# Mutating a minibinder against a Sphingomonadaceae response regulator

Target response regulator (possibly a single domain): MSIERVLIVEDEPLIAMMLEDFLEMLGKQLAGTCDTVQSALATIADERPDAAILDINLSGGEKSWAVADALAAAGIPFVLSSGGDEVTDGHADRPRLTKPYTMDGVEKALAALDT

Starting binder: QRRRRERARERIRILIEYARTLYEEFERARRDGDPDAERIRRRFIRIAEFLPQYIKFLFEKYGLGDSQVRELLELADEFFEYVIRLR

Modelled complex:
């Protein structure tokens, strides 16, 4: 299955805008850009992305693990975006993007999802 | 191509205005003793760490023009130096 439609879950607008530009340059389509757990869950149901870039920490100290669980349950591969070294048991095997990352880093992380 | 250059110019304008707005928000919060000032400071630092990467991407991949891009890169470096002092 090739990765063509990518969901971005990122609460920082400038980083989200940068990721949208990176995806365009990599020839990917945007399934959606979400800044909350609730909007991400709705988009997963409505748009059925084939991959996601998921920020671990969202606004107000909210963690995105509910989104990670939903992606896993739907069989949708995803990359975790991290600002630090926090490790969790549930999704430790997912590819990681450590901030600040580059387009090349995003390309490699998405390639690691490709089957 | 011409559409990508136009988008890149728009992105740079947005980036500069966003950075200015966030810096002003931090300075206001710090001055007023706002309990959110530290959160706003960390957000500003995080954005500033992405500035060189994003501007480099815009220059290299979208084909920005020479003089305006150099001017914007110099401005981004100034914001980055300020961020280092804030840390």

The target site combines an acidic patch (E10, D11, E12, D55), a largely hydrophobic helical face (L14, I15, M17, M18, F22, M25) edged by D21 and E24, and the stretch from K99 to M103. The 87-residue binder meets it with helices 1 and 2. All structures and outcomes here are computational predictions, not laboratory measurements.

Each step mutates the current lead, the best design so far, and is compared with it.

## F50S and K61H

How do F50S and K61H, both in helix 2, affect the starting design?

The pair scores above it and becomes the current lead. F50 lies against the target's I15, M18 and K99 to Y101, whereas serine touches only M18. H61 keeps the contact with target M25 and adds M103. Binder R46 also gains salt bridges to target E10 and D11. Removing the ring may let the helix settle differently, though neither mutation is tested alone.

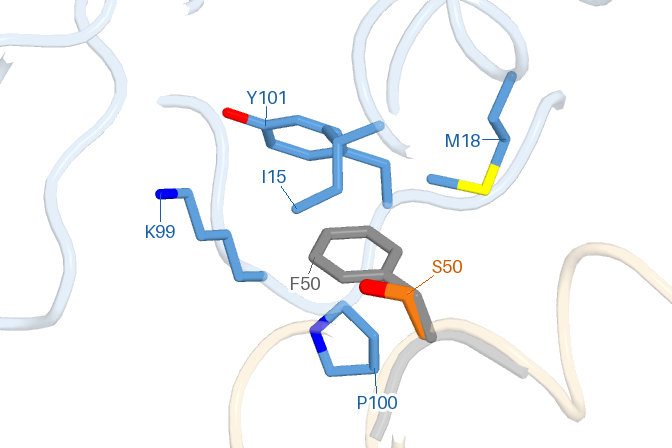
F50S near target I15, M18 and K99 to Y101, with the old side chain gray, the new one orange and target residues blue. Throughout, dashed lines are the polar contacts of just the one model drawn; some don't hold up in repeat predictions, and the text doesn't count them.

## R7K and R41L

What happens with R7K in helix 1 and R41L in helix 2?

Predicted affinity is about the same, so the current lead stays. Lysine preserves the salt bridge to target E24 and adds one to D21, with no evident benefit. Neither residue at binder position 41 makes steady contact with the target.

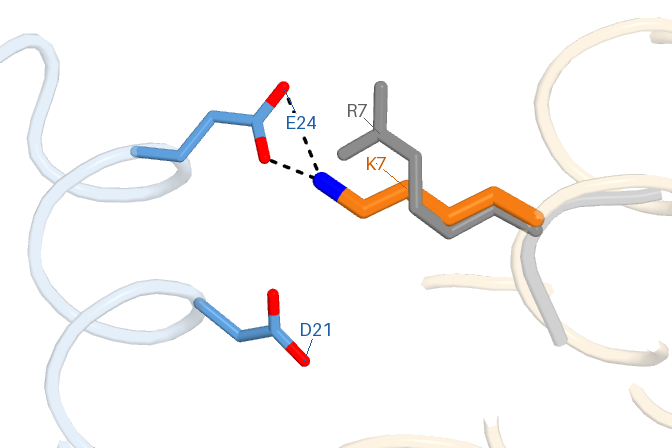
R7K beside target D21 and E24.

## Y18R and I47V

How does the binder respond to Y18R in helix 1 and I47V in helix 2?

It scores level with the current lead, and neither mutation is kept. Arginine replaces a hydrogen bond to target E12 with a salt bridge, while the shorter valine loses target L14. A gain and a loss may be cancelling.

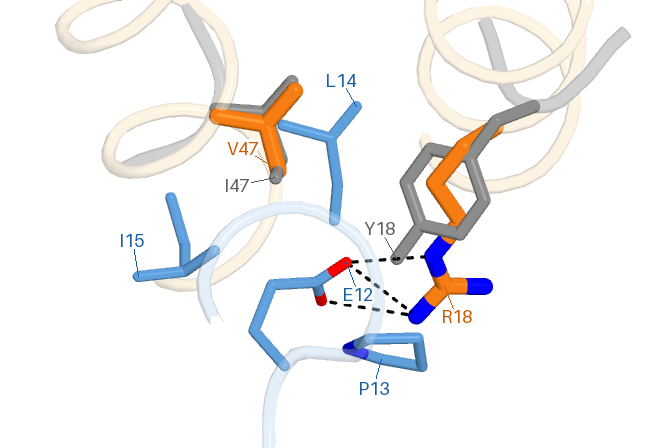
Y18R and I47V with target E12, P13, L14 and I15.

## I14L, Y18F and R46Y

What comes of combining I14L, Y18F and R46Y?

The computed result is neutral, leaving the current lead in place. Binder residue 14 shifts from target M17 to L14, and F18 lacks the hydroxyl that bonds to target E12. Y46 gives up salt bridges to target E10, D11 and D55, but hydrogen-bonds to E10 and no longer puts a positive charge near K99.

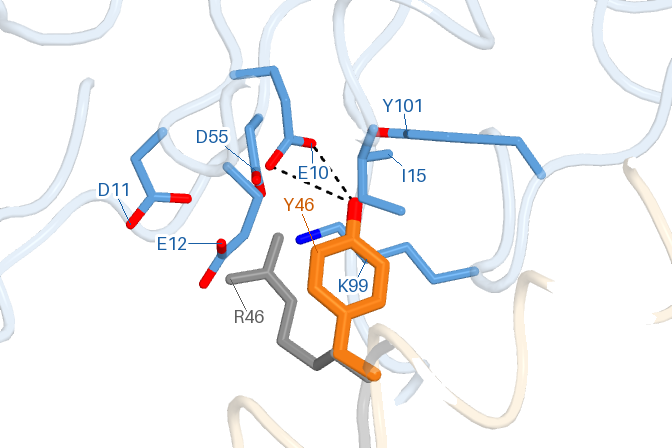
R46Y among target E10, D11, E12, I15, D55 and K99.

## R11K, Y18Q and L51F

Where do R11K, Y18Q and L51F leave the design?

It underperforms in silico and is dropped. K11 retains the salt bridge to target D21 but loses M17. Q18 loses target E12 and P13, keeping only L14, which F51 now also contacts. Thinner packing along helix 1 or crowding by phenylalanine could be responsible.

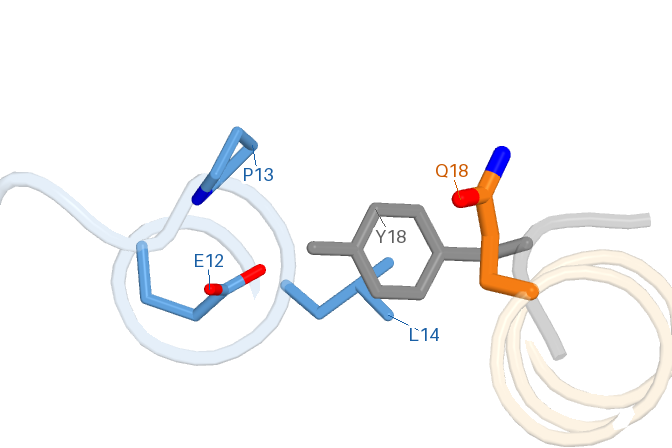
Y18Q next to target E12, P13 and L14.

## R7K, F44L and Q53V

What is the effect of R7K together with F44L and Q53V?

Predicted affinity increases, making this the current lead. Q53 touches target T102, and valine adds P100, a ring well suited to a nonpolar neighbor. K7 again bridges target D21 and E24, while binder position 44 has no steady target contact before or after. The earlier neutral result with R7K points toward the other two mutations without separating them.

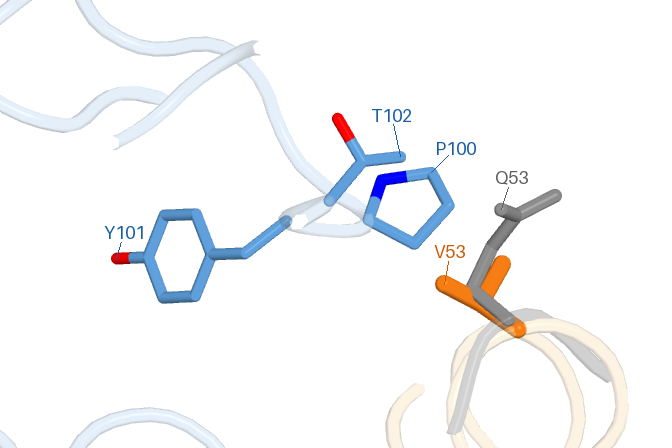
Q53V near target P100, Y101 and T102.

## R11V and H61L

How do R11V and H61L compare with the current lead?

They score far below it and are discarded. Valine offers neither the charge to pair with target D21 nor the reach to touch M17. Leucine keeps target M25 but loses M103. Binder K7 and I14 lose their contacts too, suggesting that helix 1 loosens without the arginine.

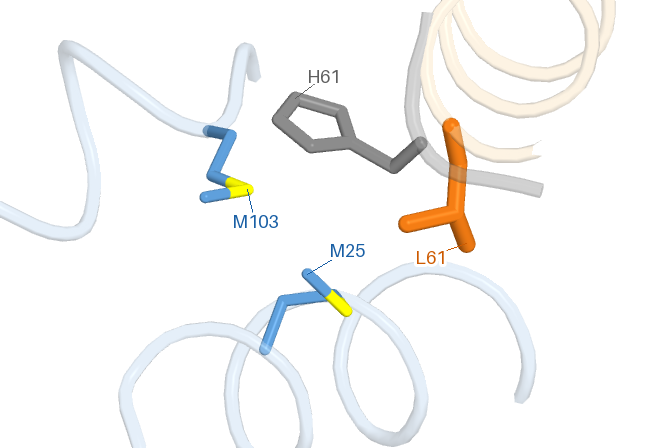
H61L beside target M25 and M103.

## Y18R and I47V

What do Y18R and I47V do in a binder that carries K7, L44 and V53?

The pair is computed to be favorable, and the variant becomes the current lead. R18 trades tyrosine's hydrogen bond and packing for a salt bridge to target E12. This time V47 gains target L14, as does binder Y54, and binder E49 reaches target P100. A mutation's value apparently depends on the residues around it.

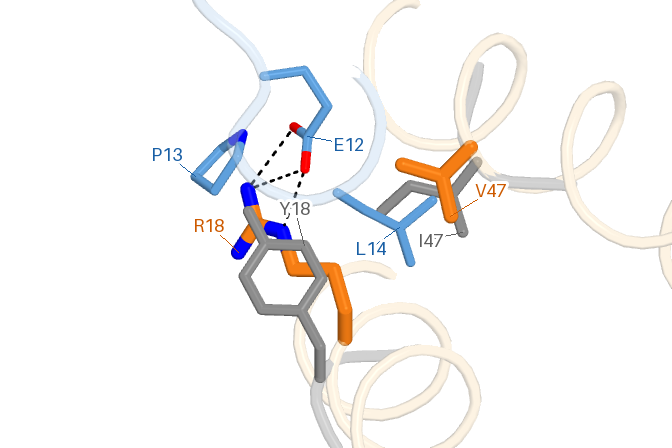
Y18R and I47V with target E12, P13 and L14.

## R46E and G65T

What follows from R46E in helix 2 and G65T in a loop?

Predicted affinity decreases, so both are set aside. Glutamate exchanges salt bridges with target E10, D11 and D55 for one with K99, and binder R43 loses target E12. Position 65 makes no steady target contact, but replacing a flexible glycine could strain the binder's loop. Either mutation might be the cause.

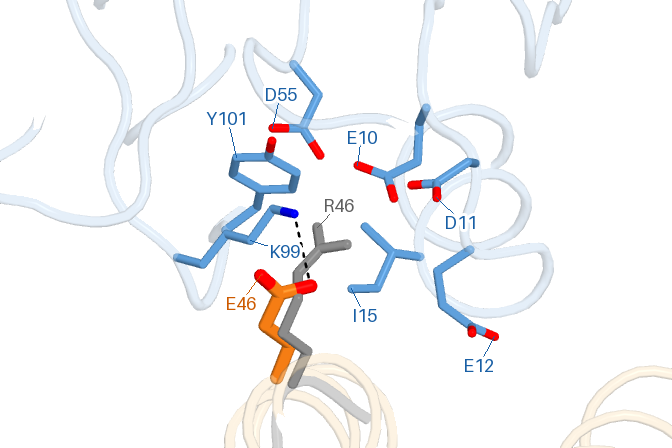
R46E among target E10, D11, D55 and K99.

## I14F, R46E and E49A

How does the combination of I14F, R46E and E49A fare?

It performs much like the current lead in silico and is not adopted. F14 adds target P13 and L14 to the contact with M17, E46 pairs with target K99, and A49 still touches target P100. Binder Y54 loses target L14, perhaps offsetting the ring's extra packing.

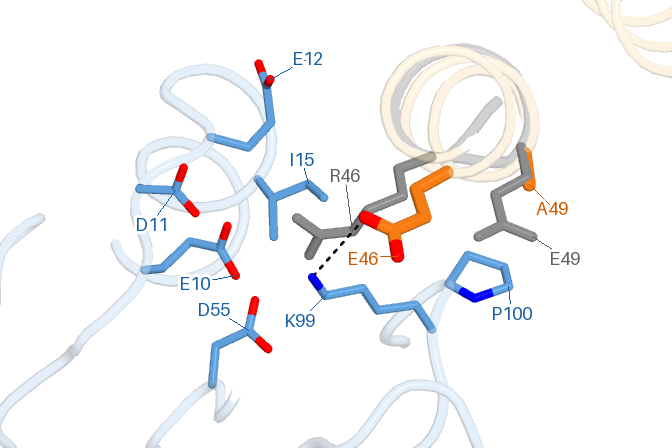
R46E and E49A near target E10, D11, D55, K99 and P100.

## I14F and R46E

What about I14F and R46E without E49A?

Predicted affinity again holds steady, and the current lead remains. Both residues make the same contacts as in the previous step. That comparison suggests the charge at binder position 49 matters little here.

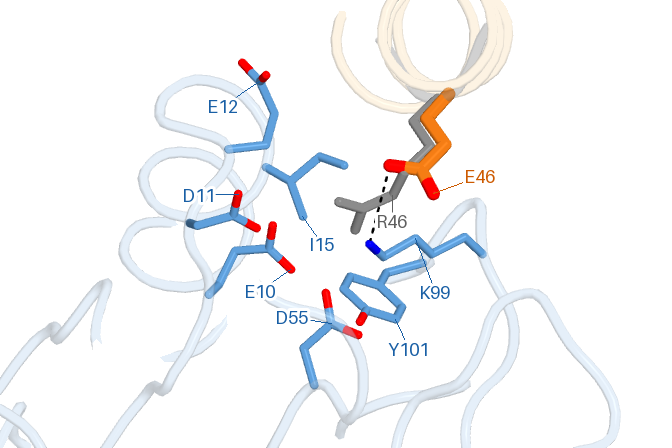
R46E with target E10, D11, I15, D55 and K99.

## R4M, L51D and F57M

What results from R4M, L51D and F57M?

The trio is computed to be highly unfavorable and is rejected. No reliable binding arrangement emerges, so new contacts cannot be read. In the current lead, R4 has no steady target contact, L51 only grazes target L14, and F57 rests against target D21, F22, M25 and M103. Losing that ring could be costly, as could putting a charge in place of leucine.

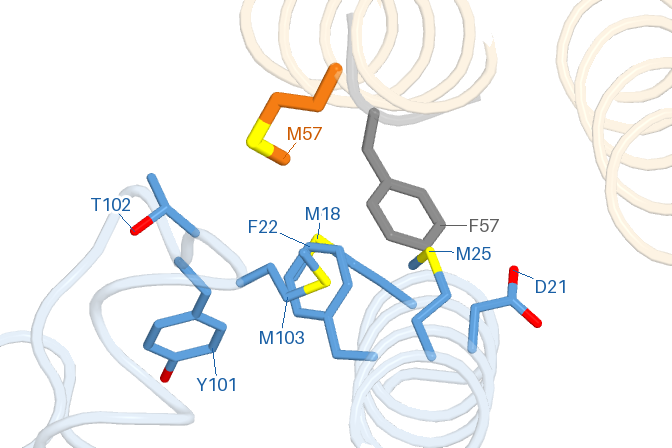
F57M near target D21, F22, M25 and M103.

## K7P, R11I and F57M

How does the design take K7P, R11I and F57M?

It underperforms by a wide margin in silico, and the current lead stays. The binder docks differently: P7 and I11 lose the salt bridges to target E24 and D21, and M57 touches target P100 instead of the patch around F22. Proline may also distort helix 1, so the loss cannot be assigned to one mutation.

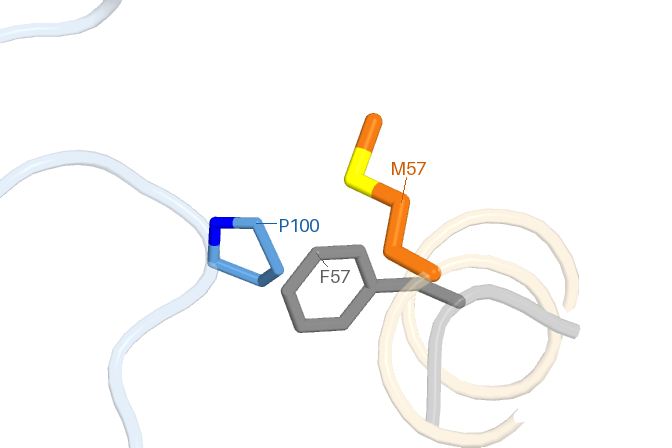
F57M and target P100, with the old binder laid onto the new pose.

## R46E and R87Q

What does R46E do alongside R87Q at the binder's C-terminus?

Predicted affinity barely moves, and the pair is not kept. Position 87 has no steady target contact, making this a cleaner test of R46E. Turning repulsion from target K99 into attraction may compensate for losing the acidic partners. G65T now looks the likelier cause of the earlier decline.

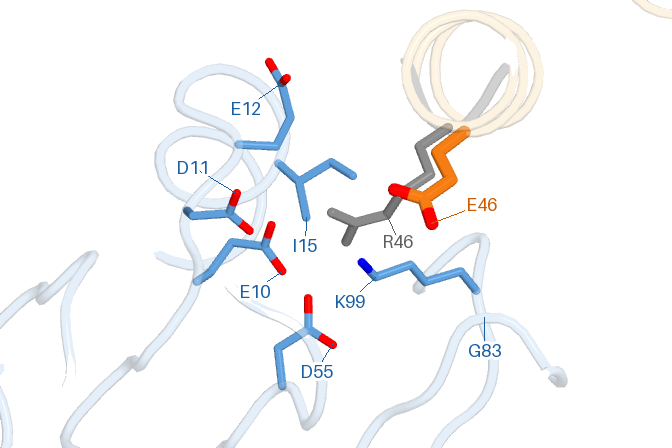
R46E amid target E10, D11, D55, G83 and K99.

## R46E and V69K

What happens when R46E is joined by V69K in helix 3?

The variant scores on a par with the current lead, which stands. E46 again switches from the target's acidic patch to K99, and neither valine nor lysine at position 69 steadily touches the target.

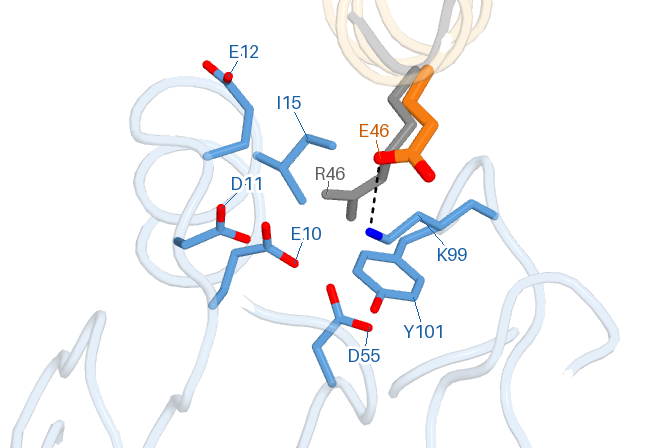
R46E beside target E10, D11, D55 and K99.

## E10S, R39A and R46E

How do the binder mutations E10S, R39A and R46E play out?

They are computed to be neutral and are not carried forward. Binder position 10 makes no steady target contact, and alanine removes only a glancing touch with target G60. E46 pairs with target K99 and retains I15, but sits close to the like charge of target E10.

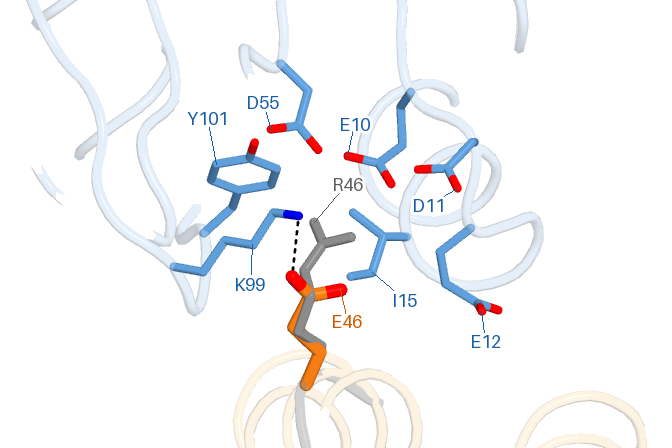
R46E near target E10, I15, D55 and K99.

## The resulting design

The best design carries R7K, Y18R, F44L, I47V, F50S, Q53V and K61H. It scores far above the start, with a confidently predicted interface.

Its sequence: QRRRREKARERIRILIERARTLYEEFERARRDGDPDAERIRRRLIRVAESLPVYIKFLFEHYGLGDSQVRELLELADEFFEYVIRLR

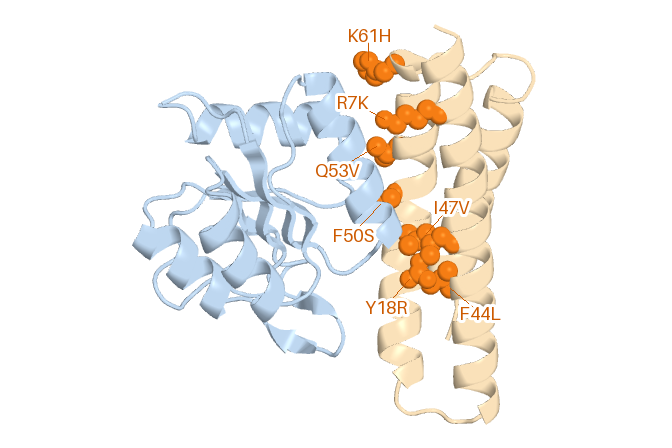
The final complex, with the target pale blue, the binder pale orange and side chains that differ from the start as orange spheres.

## What this target wants from a binder

The predictions favor positive binder residues facing the target's acids: K7 at E24, R11 at D21, and R18 and R43 at E12. R11 also covers target M17 with its long side chain. Binder position 46 lies between opposite charges and appears to accept arginine, glutamate or tyrosine.

On the hydrophobic face, the favored design sets aromatic Y54 against target L14, M17 and M18, F57 against F22, M25 and M103, and H61 against M25 and M103. Compact side chains accompany the predicted gains elsewhere on helix 2: valine at 47, serine at 50 and valine at 53, beside target P100.

The predictions disfavor variants that replace R11, L51, F57 or G65, exchange H61 for leucine, or put proline in helix 1. Each of these was tested only in combination, so its individual cost remains uncertain.